# Tuning a minibinder against a Pseudomonas tail fiber assembly protein

Our target is a tail fiber assembly protein from Pseudomonas, or possibly one domain of it: MIYYCESTGGFYEDQVNKKAIPDDKVEISAAYRLELLKGQVQGQCIVADDKGYPVLIDVQPPSEQELRAEALAKRDDLVREASTKIATLQDAVDLGEATTEEQAALIEWKRYRIALMRIDQQPGFPRDTQWPAQPGTTQTD

We begin with this 81-residue minibinder: SFYYNAYEFYENQPNPGSLLKELYKKLKKEKKKKGGPLSEEEVFEFIKKYFEEKGYGYSKSFIKDLVIVFQENEEKRKLFQ

Predicted structure:
Amino acid sequence: MIYYCESTGGFYEDQVNKKAIPDDKVEISAAYRLELLKGQVQGQCIVADDKGYPVLIDVQPPSEQELRAEALAKRDDLVREASTKIATLQDAVDLGEATTEEQAALIEWKRYRIALMRIDQQPGFPRDTQWPAQPGTTQTD
Amino acid sequence: SFYYNAYEFYENQPNPGSLLKELYKKLKKEKKKKGGPLSEEEVFEFIKKYFEEKGYGYSKSFIKDLVIVFQENEEKRKLFQ
Repeated sequence: MIYYCESTGGFYEDQVNKKAIPDDKVEISAAYRLELLKGQVQGQCIVADDKGYPVLIDVQPPSEQELRAEALAKRDDLVREASTKIATLQDAVDLGEATTEEQAALIEWKRYRIALMRIDQQPGFPRDTQWPAQPGTTQTD
Repeated sequence: SFYYNAYEFYENQPNPGSLLKELYKKLKKEKKKKGGPLSEEEVFEFIKKYFEEKGYGYSKSFIKDLVIVFQENEEKRKLFQ
């Protein structure tokens, strides 16, 4: 069985989603899911009707709340990645095994994480967010 | 960890709009790196890896539907240019 949930805006399937599917699930056909996905590629939006069923509507610009939620989700992913890098580098420093490059990288990753945690304090947030450059993985442009 | 992945999966199941836009951008980058079009199998495997990296649940039929959507969209490439 295939479901849509307004609460998450996601598609779910029995046996694929081993966690509990949200209580607001509504059943849809595989053919209808494909139709909804095709509409999105054509620039339409999926929204729920008053019964919780997904329908296509013409494009609406994202609300400030939607932009904020998307930006904070991106921020959280980047913070998680940075924290893993910092933990590894901090271990090397704590053991006295860090190279000069690793010590410098630790500082840069910490500054990067601080900038991420303050992302919502930018004057242009969320519409014109200035994402900090990731340390050590920035390629020459 | 497993608990973080399960939490993200349950609460952060991809919104269809942001999923397709992000996935399309990544596929364009992959085409550019390869220097040519991706086969259906290559697109399938790319989408599968993307879902696995994000911790999203997927069925083979769902990924096949996404492949169909992206292949049909190539006739209307302007929509994402």

The site combines a helical stretch of the target, from Ala30 to Gln42, with neighbouring strands and loops. The helix offers greasy Leu34, Leu37 and Val41 among charged Arg33 and Lys38, while a strand supplies Phe11, Tyr12 and Glu13.

The binder's third helix lies along this surface, with its Asp65 and Glu72 forming salt bridges to the target's Arg33 and Lys38. A script chooses the changes, and we compare each variant with the running best. Every structure and outcome you will see is a computer prediction, untested by experiment.

## 1. I68V, V69T and E72D

We start in the binder's third helix. Ile68 grazes the target's Leu34 and Lys38, Val69 rests against Leu37, Lys38 and Val41, and Glu72 pairs with Lys38.

The variant ranks worse, so we keep the starting design. Its placement on the target is too uncertain for us to read new contacts. A hydroxyl in a greasy patch or a shorter acid could be responsible, but we cannot separate the changes.

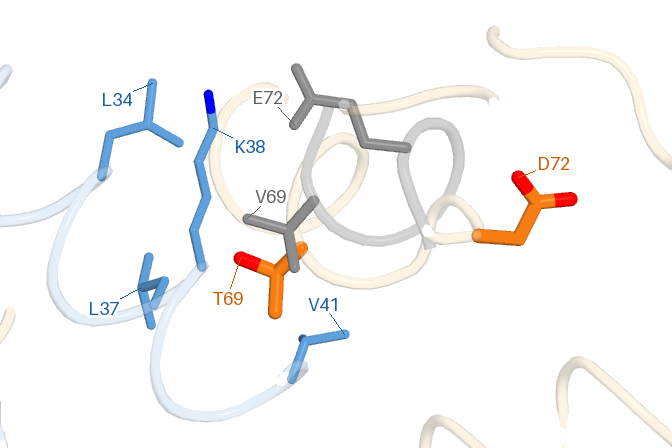
V69T and E72D laid onto the earlier pose near the target's Leu37, Lys38 and Val41, with old side chains gray, new ones orange and target residues blue. Only one of the repeated predictions is pictured each time, with dashes for its possible hydrogen bonds; some don't hold up in repeat predictions, and the text doesn't count them.

## 2. E8P and F62Y

Glu8, in a binder loop, has no lasting contact with the target. Phe62, in the third helix, lies against the target's Arg33 and Leu37.

This pair scores above the start and becomes the running best. Pro8 makes no lasting contact either, and Tyr62 keeps the same partners. The binder shifts, bringing its Leu20 and Lys76 onto the target's Val41. Tyrosine may suit a partly charged surface by adding a hydroxyl to the ring, though proline's stiffening of the loop could also matter.

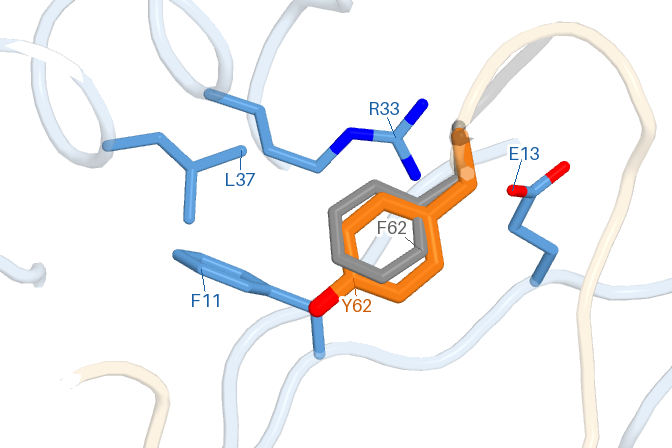
F62Y beside the target's Phe11, Glu13, Arg33 and Leu37.

## 3. V69A

Now we take the binder's Val69 alone, where it meets the target's Leu37, Lys38 and Val41.

The change is predicted to be helpful, and we carry it forward. Alanine reaches the same residues with just a methyl group. As the pose adjusts, the binder's Ser61 hydrogen-bonds to the target's Arg33, and its Tyr4 and Phe9 meet the target's Val16 and Gly9. The smaller side chain probably lets the helices settle together, and alanine also favors helix formation.

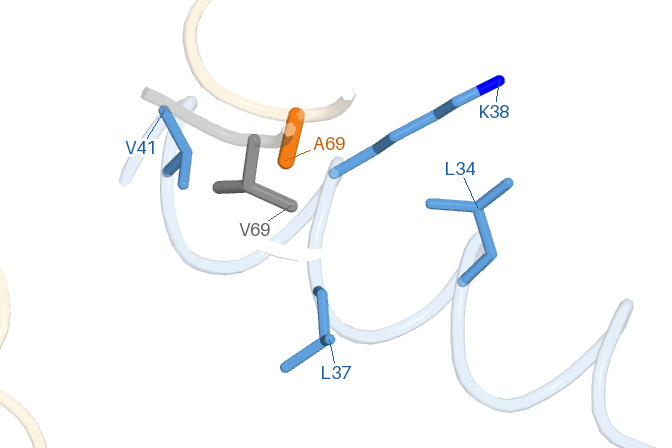
V69A among the target's Leu34, Leu37, Lys38 and Val41.

## 4. Q13N

The binder's loop residue Gln13 initially touched the target's Gly10 and Tyr12, but in the running best it has no consistent partner.

Shortening it leaves the ranking about level, and we keep glutamine. Asn13 finds no partner either. The binder moves and loses some contacts, including its Leu66 against the target's Leu37, without an evident cost.

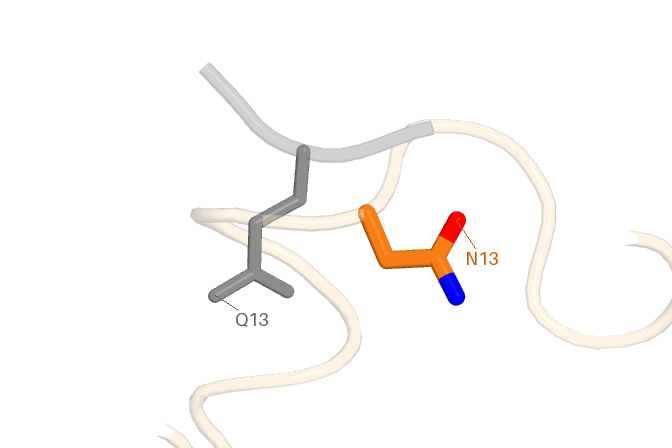
Q13N with the old binder laid onto the new pose and no target residue near enough to draw.

## 5. Y24I

Next comes Tyr24, in the binder's first helix, which has no regular contact with the target.

The swap is predicted to be harmless but no improvement, so we leave it behind. Isoleucine also stays off the target. The pose shifts and the binder's Phe9 leaves the target's Gly9, suggesting that this contact contributes little.

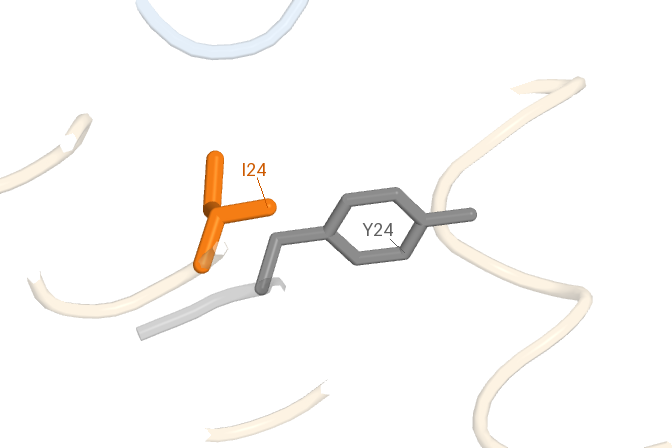
Y24I, with no target residue close enough to show.

## 6. Y3G, Y4Q and L66Y

In the binder's opening loop, Tyr3 touches the target's Lys19, while Tyr4 spreads over Phe11, Tyr12, Val16 and Asn17. The binder's Leu66, in the third helix, sits on the target's Leu37.

Together the changes score below the running best and are dropped. Gly3 loses contact, Gln4 only brushes Val16, and Tyr66 still meets Leu37. In the shifted pose, the binder's Asn73 loses a hydrogen bond to the target's Gln42. The cost could come from the loop or from extra bulk at 66.

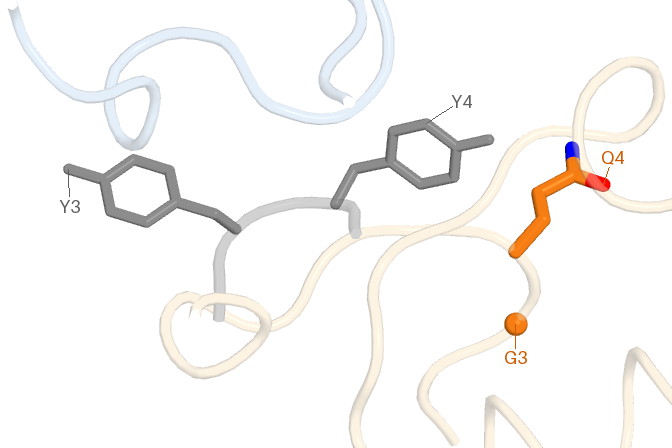
Y4Q and Y3G with the old binder laid onto the new pose and no target residue within drawing range.

## 7. Y4M and Y7K

We return to the binder's Tyr4, on the target's Phe11, Tyr12, Val16 and Asn17. Its loop neighbour Tyr7 leans on the target's Gln40 and hydrogen-bonds to it.

The variant ranks about the same, and the running best stands. Yet the pose moves, and neither Met4 nor Lys7 holds a contact. These tyrosines appear dispensable, which makes Tyr4 a less likely explanation for the previous result.

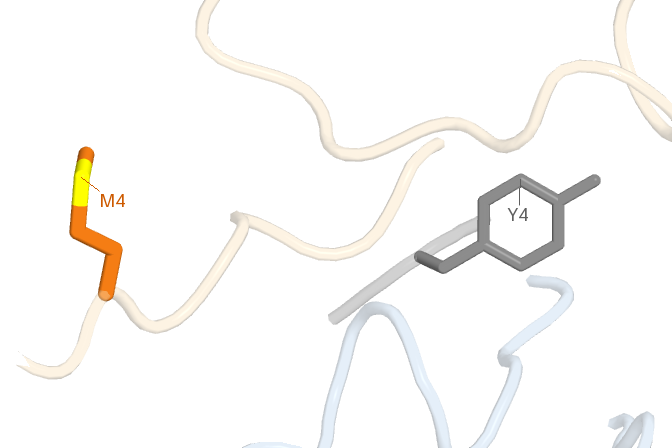
Y4M with the old binder laid onto the new pose, too far from any target residue for one to be drawn.

## 8. Y58A and A69L

The binder's Tyr58, in a loop, just brushes the target's Val16. Its Ala69 nestles against the target's Leu37, Lys38 and Val41.

This variant ranks far worse, and we discard it. Ala58 still brushes Val16, but Leu69 trades Val41 for Leu34. The binder shifts, its Leu66 leaving the target's Leu37 and its Tyr10 arriving at Phe11 and Glu13. Leucine plausibly wedges the helices apart, although losing the ring at 58 may contribute.

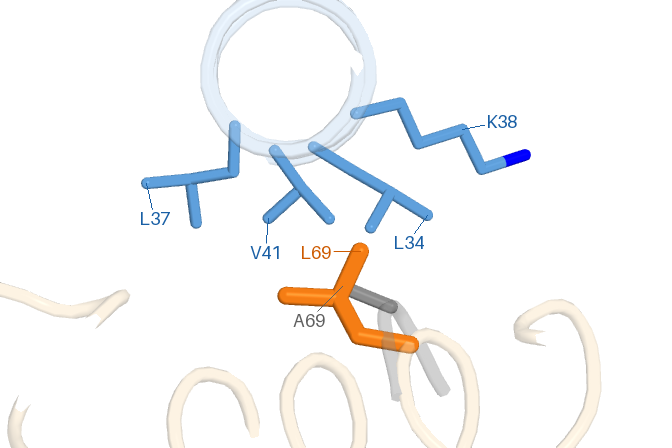
A69L beside the target's Leu34, Leu37, Lys38 and Val41.

## 9. F9S and S59N

Here we have two binder loop residues. Phe9 lies on the target's Thr8 and Gly9, and Ser59 hydrogen-bonds to the target's Glu13.

The pair is predicted to be very harmful, and neither change stays. Ser9 loses contact, while Asn59 keeps the hydrogen bond and adds a contact with the target's Val16. The pose shifts, but the contacts do not explain so large a fall.

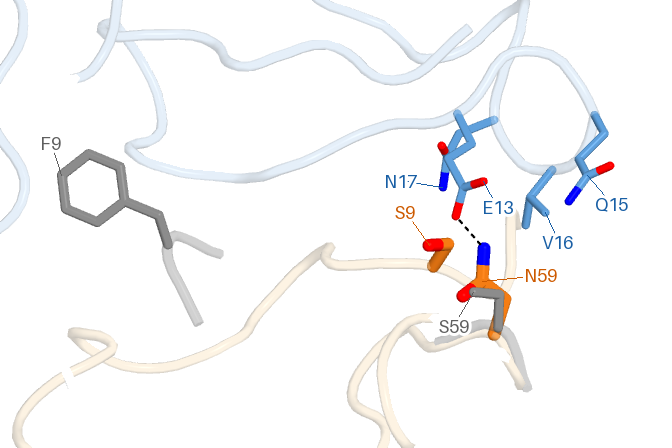
F9S and S59N with the old binder laid onto the new pose, near the target's Glu13, Gln15, Val16 and Asn17.

## 10. Y7F and Y62E

Both of these binder tyrosines touch the target: Tyr7 hydrogen-bonds to Gln40, and Tyr62 covers Arg33 and Leu37.

The variant scores below the running best, so both tyrosines remain. The binder moves, Phe7 has no stable partner, and Glu62 only skims the target's Phe11, Arg33 and Leu37. You might expect an acid to suit arginine, but no salt bridge appears. Since Tyr7 was replaceable earlier, the missing ring at 62 is the likelier cause.

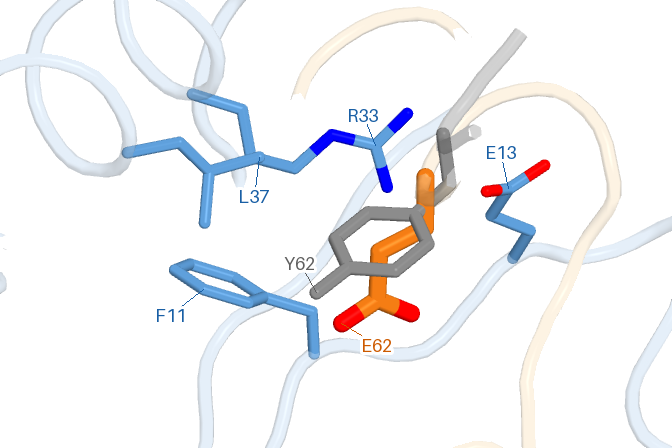
Y62E near the target's Phe11, Glu13, Arg33 and Leu37.

## 11. F2N, P14S and P16K

The binder's Phe2 and Pro14 lie in loops, and Pro16 is in its first helix. None has a persistent target contact in the running best.

The trio ranks better and becomes our new running best. The replacements make no persistent contacts either, and the shifted binder loses those of its Tyr4 with the target's Val16 and its Phe9 with Gly9. The contacts leave this gain unexplained. Perhaps a more polar surface or a freer backbone helps.

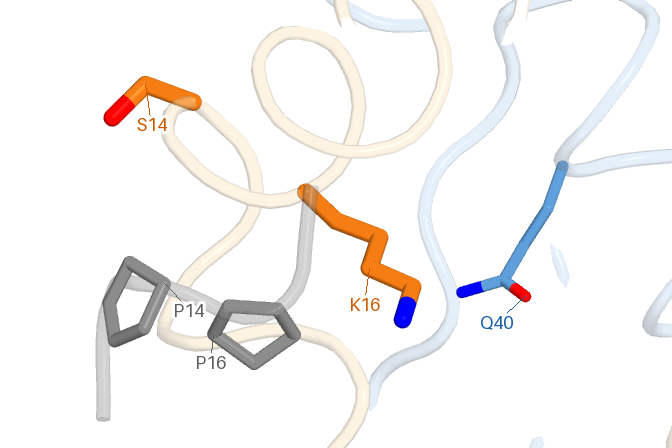
P16K and P14S, with the target's Gln40.

## 12. I68V

We now isolate a change from the first variant. Ile68, in the binder's third helix, rests on the target's Leu34.

On its own the change is predicted to be harmless, with no gain, and isoleucine stays. Valine still reaches Leu34, so the extra carbon seems unnecessary. That points toward V69T or E72D for the first variant's decline, though the surrounding design now differs.

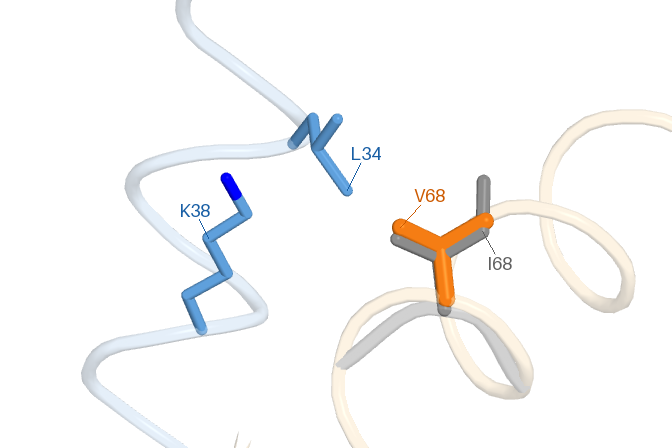
I68V next to the target's Leu34 and Lys38.

## 13. Y4F and S59D

By now the binder's Tyr4 only grazes the target's Val16 and Asn17. Its Ser59 hydrogen-bonds to the target's Glu13 and touches Val16.

The variant ranks worse and is set aside. In the altered pose, Phe4 lightly touches the target's Phe11 and Tyr12, while Asp59 puts a negative charge beside Glu13. Trading a hydrogen bond for repulsion is the probable cost, although this change is not isolated.

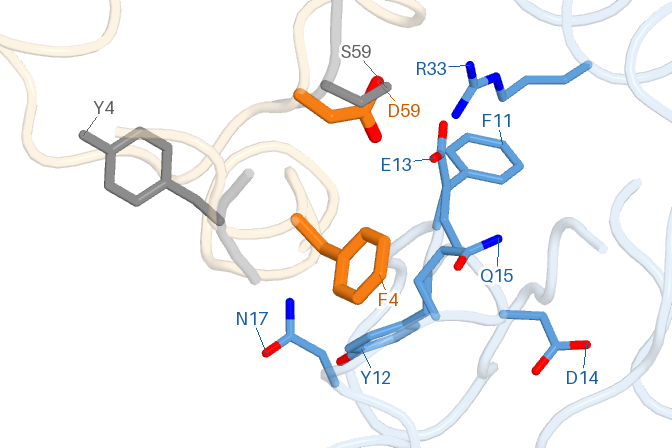
S59D and Y4F near the target's Phe11, Tyr12, Glu13, Asn17 and Arg33.

## 14. F9H

The binder's loop residue Phe9 now makes only glancing contact with the target's Gly9.

Histidine scores about level with the running best, and we keep phenylalanine. His9 settles against the target's Thr8. This peripheral position apparently accepts a more polar ring.

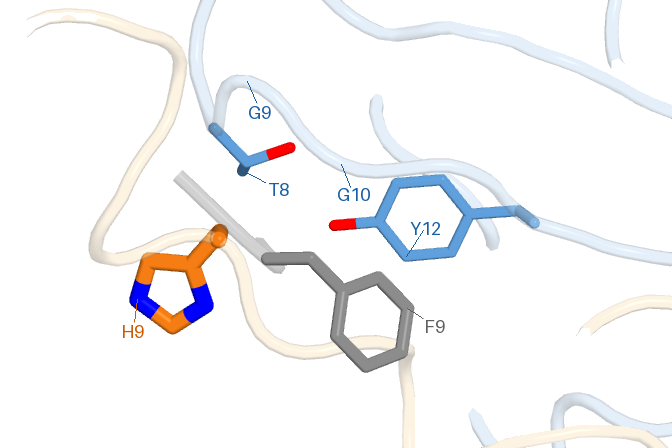
F9H with the old binder laid onto the new pose, by the target's Thr8, Gly9, Gly10 and Tyr12.

## 15. Y62T

In the binder's third helix, Tyr62 now spans the target's Phe11, Arg33 and Leu37.

Threonine scores far below it, so tyrosine stays. Thr62 hydrogen-bonds to Arg33 but gives up the packing, and the binder's Lys76 loses its hydrogen bond to the backbone of the target's Val41. As with glutamate, a polar group seems a poor substitute for a broad ring.

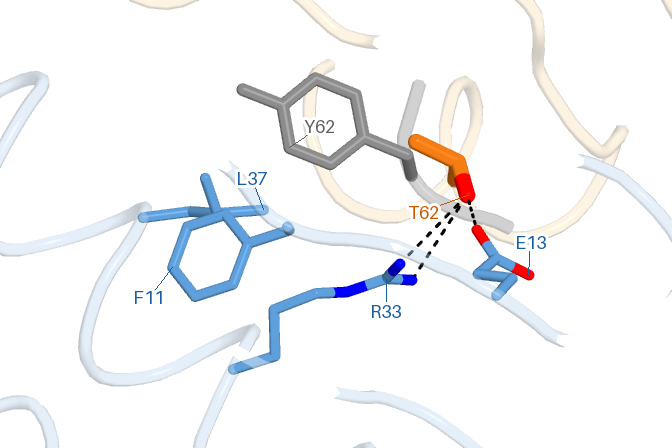
Y62T facing the target's Phe11, Glu13, Arg33 and Leu37.

## 16. A69I

We revisit the binder's Ala69, against the target's Leu37, Lys38 and Val41.

This single change is predicted to be very harmful, and we retain alanine. Ile69 keeps those partners and adds Leu34, but the binder shifts. Its Leu66 leaves the target's Leu37, its Phe70 leaves Val41, and its Lys76 loses the backbone hydrogen bond. The larger side chain likely pushes its neighbours off the target.

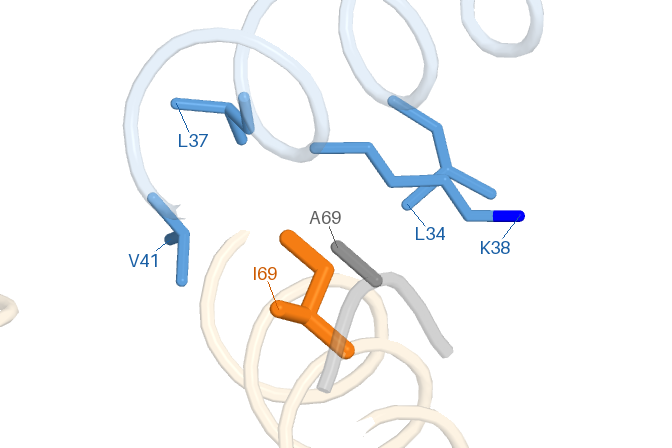
A69I among the target's Leu34, Leu37, Lys38 and Val41.

## What this target asks of a binder

The best design is variant 11, which carries F2N, E8P, P14S, P16K, F62Y and V69A and ranks far better than the start.

Here is its sequence: SNYYNAYPFYENQSNKGSLLKELYKKLKKEKKKKGGPLSEEEVFEFIKKYFEEKGYGYSKSYIKDLVIAFQENEEKRKLFQ

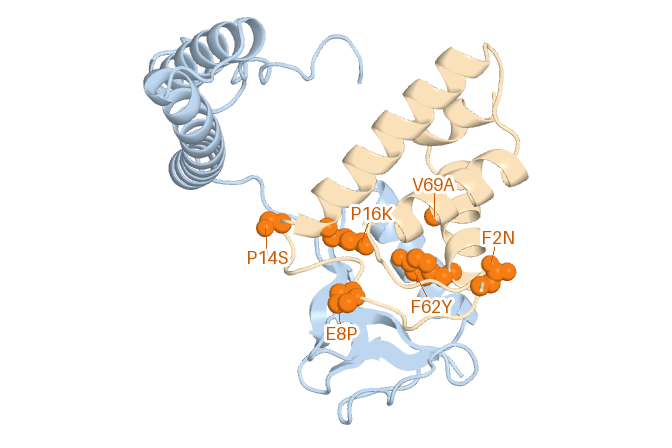
The final complex, with the target pale blue, the binder pale orange and side chains that differ from the start as orange spheres.

Its interface is predicted with confidence and centres on the binder's third helix. The predictions favor an aromatic ring at binder position 62, over the target's Phe11, Arg33 and Leu37, and a small side chain at 69, where alanine outranks both valine and isoleucine.

Around these, the binder's Leu20, Leu66, Ile68 and Phe70 cover the target's greasy helical face, with valine also acceptable at 68. The binder's Asp65 and Glu72 pair with the target's Arg33 and Lys38, Ser59 and Ser61 hydrogen-bond to Glu13, and Lys76 reaches the backbone of Val41. Most of these were never changed alone, so their individual value is uncertain. The binder's opening loop seems more forgiving.

The predictions argue against bulk at 69, against a polar side chain without a ring at 62 and, more tentatively, against replacing the serine at 59, whether with asparagine or with an acid that faces the target's Glu13.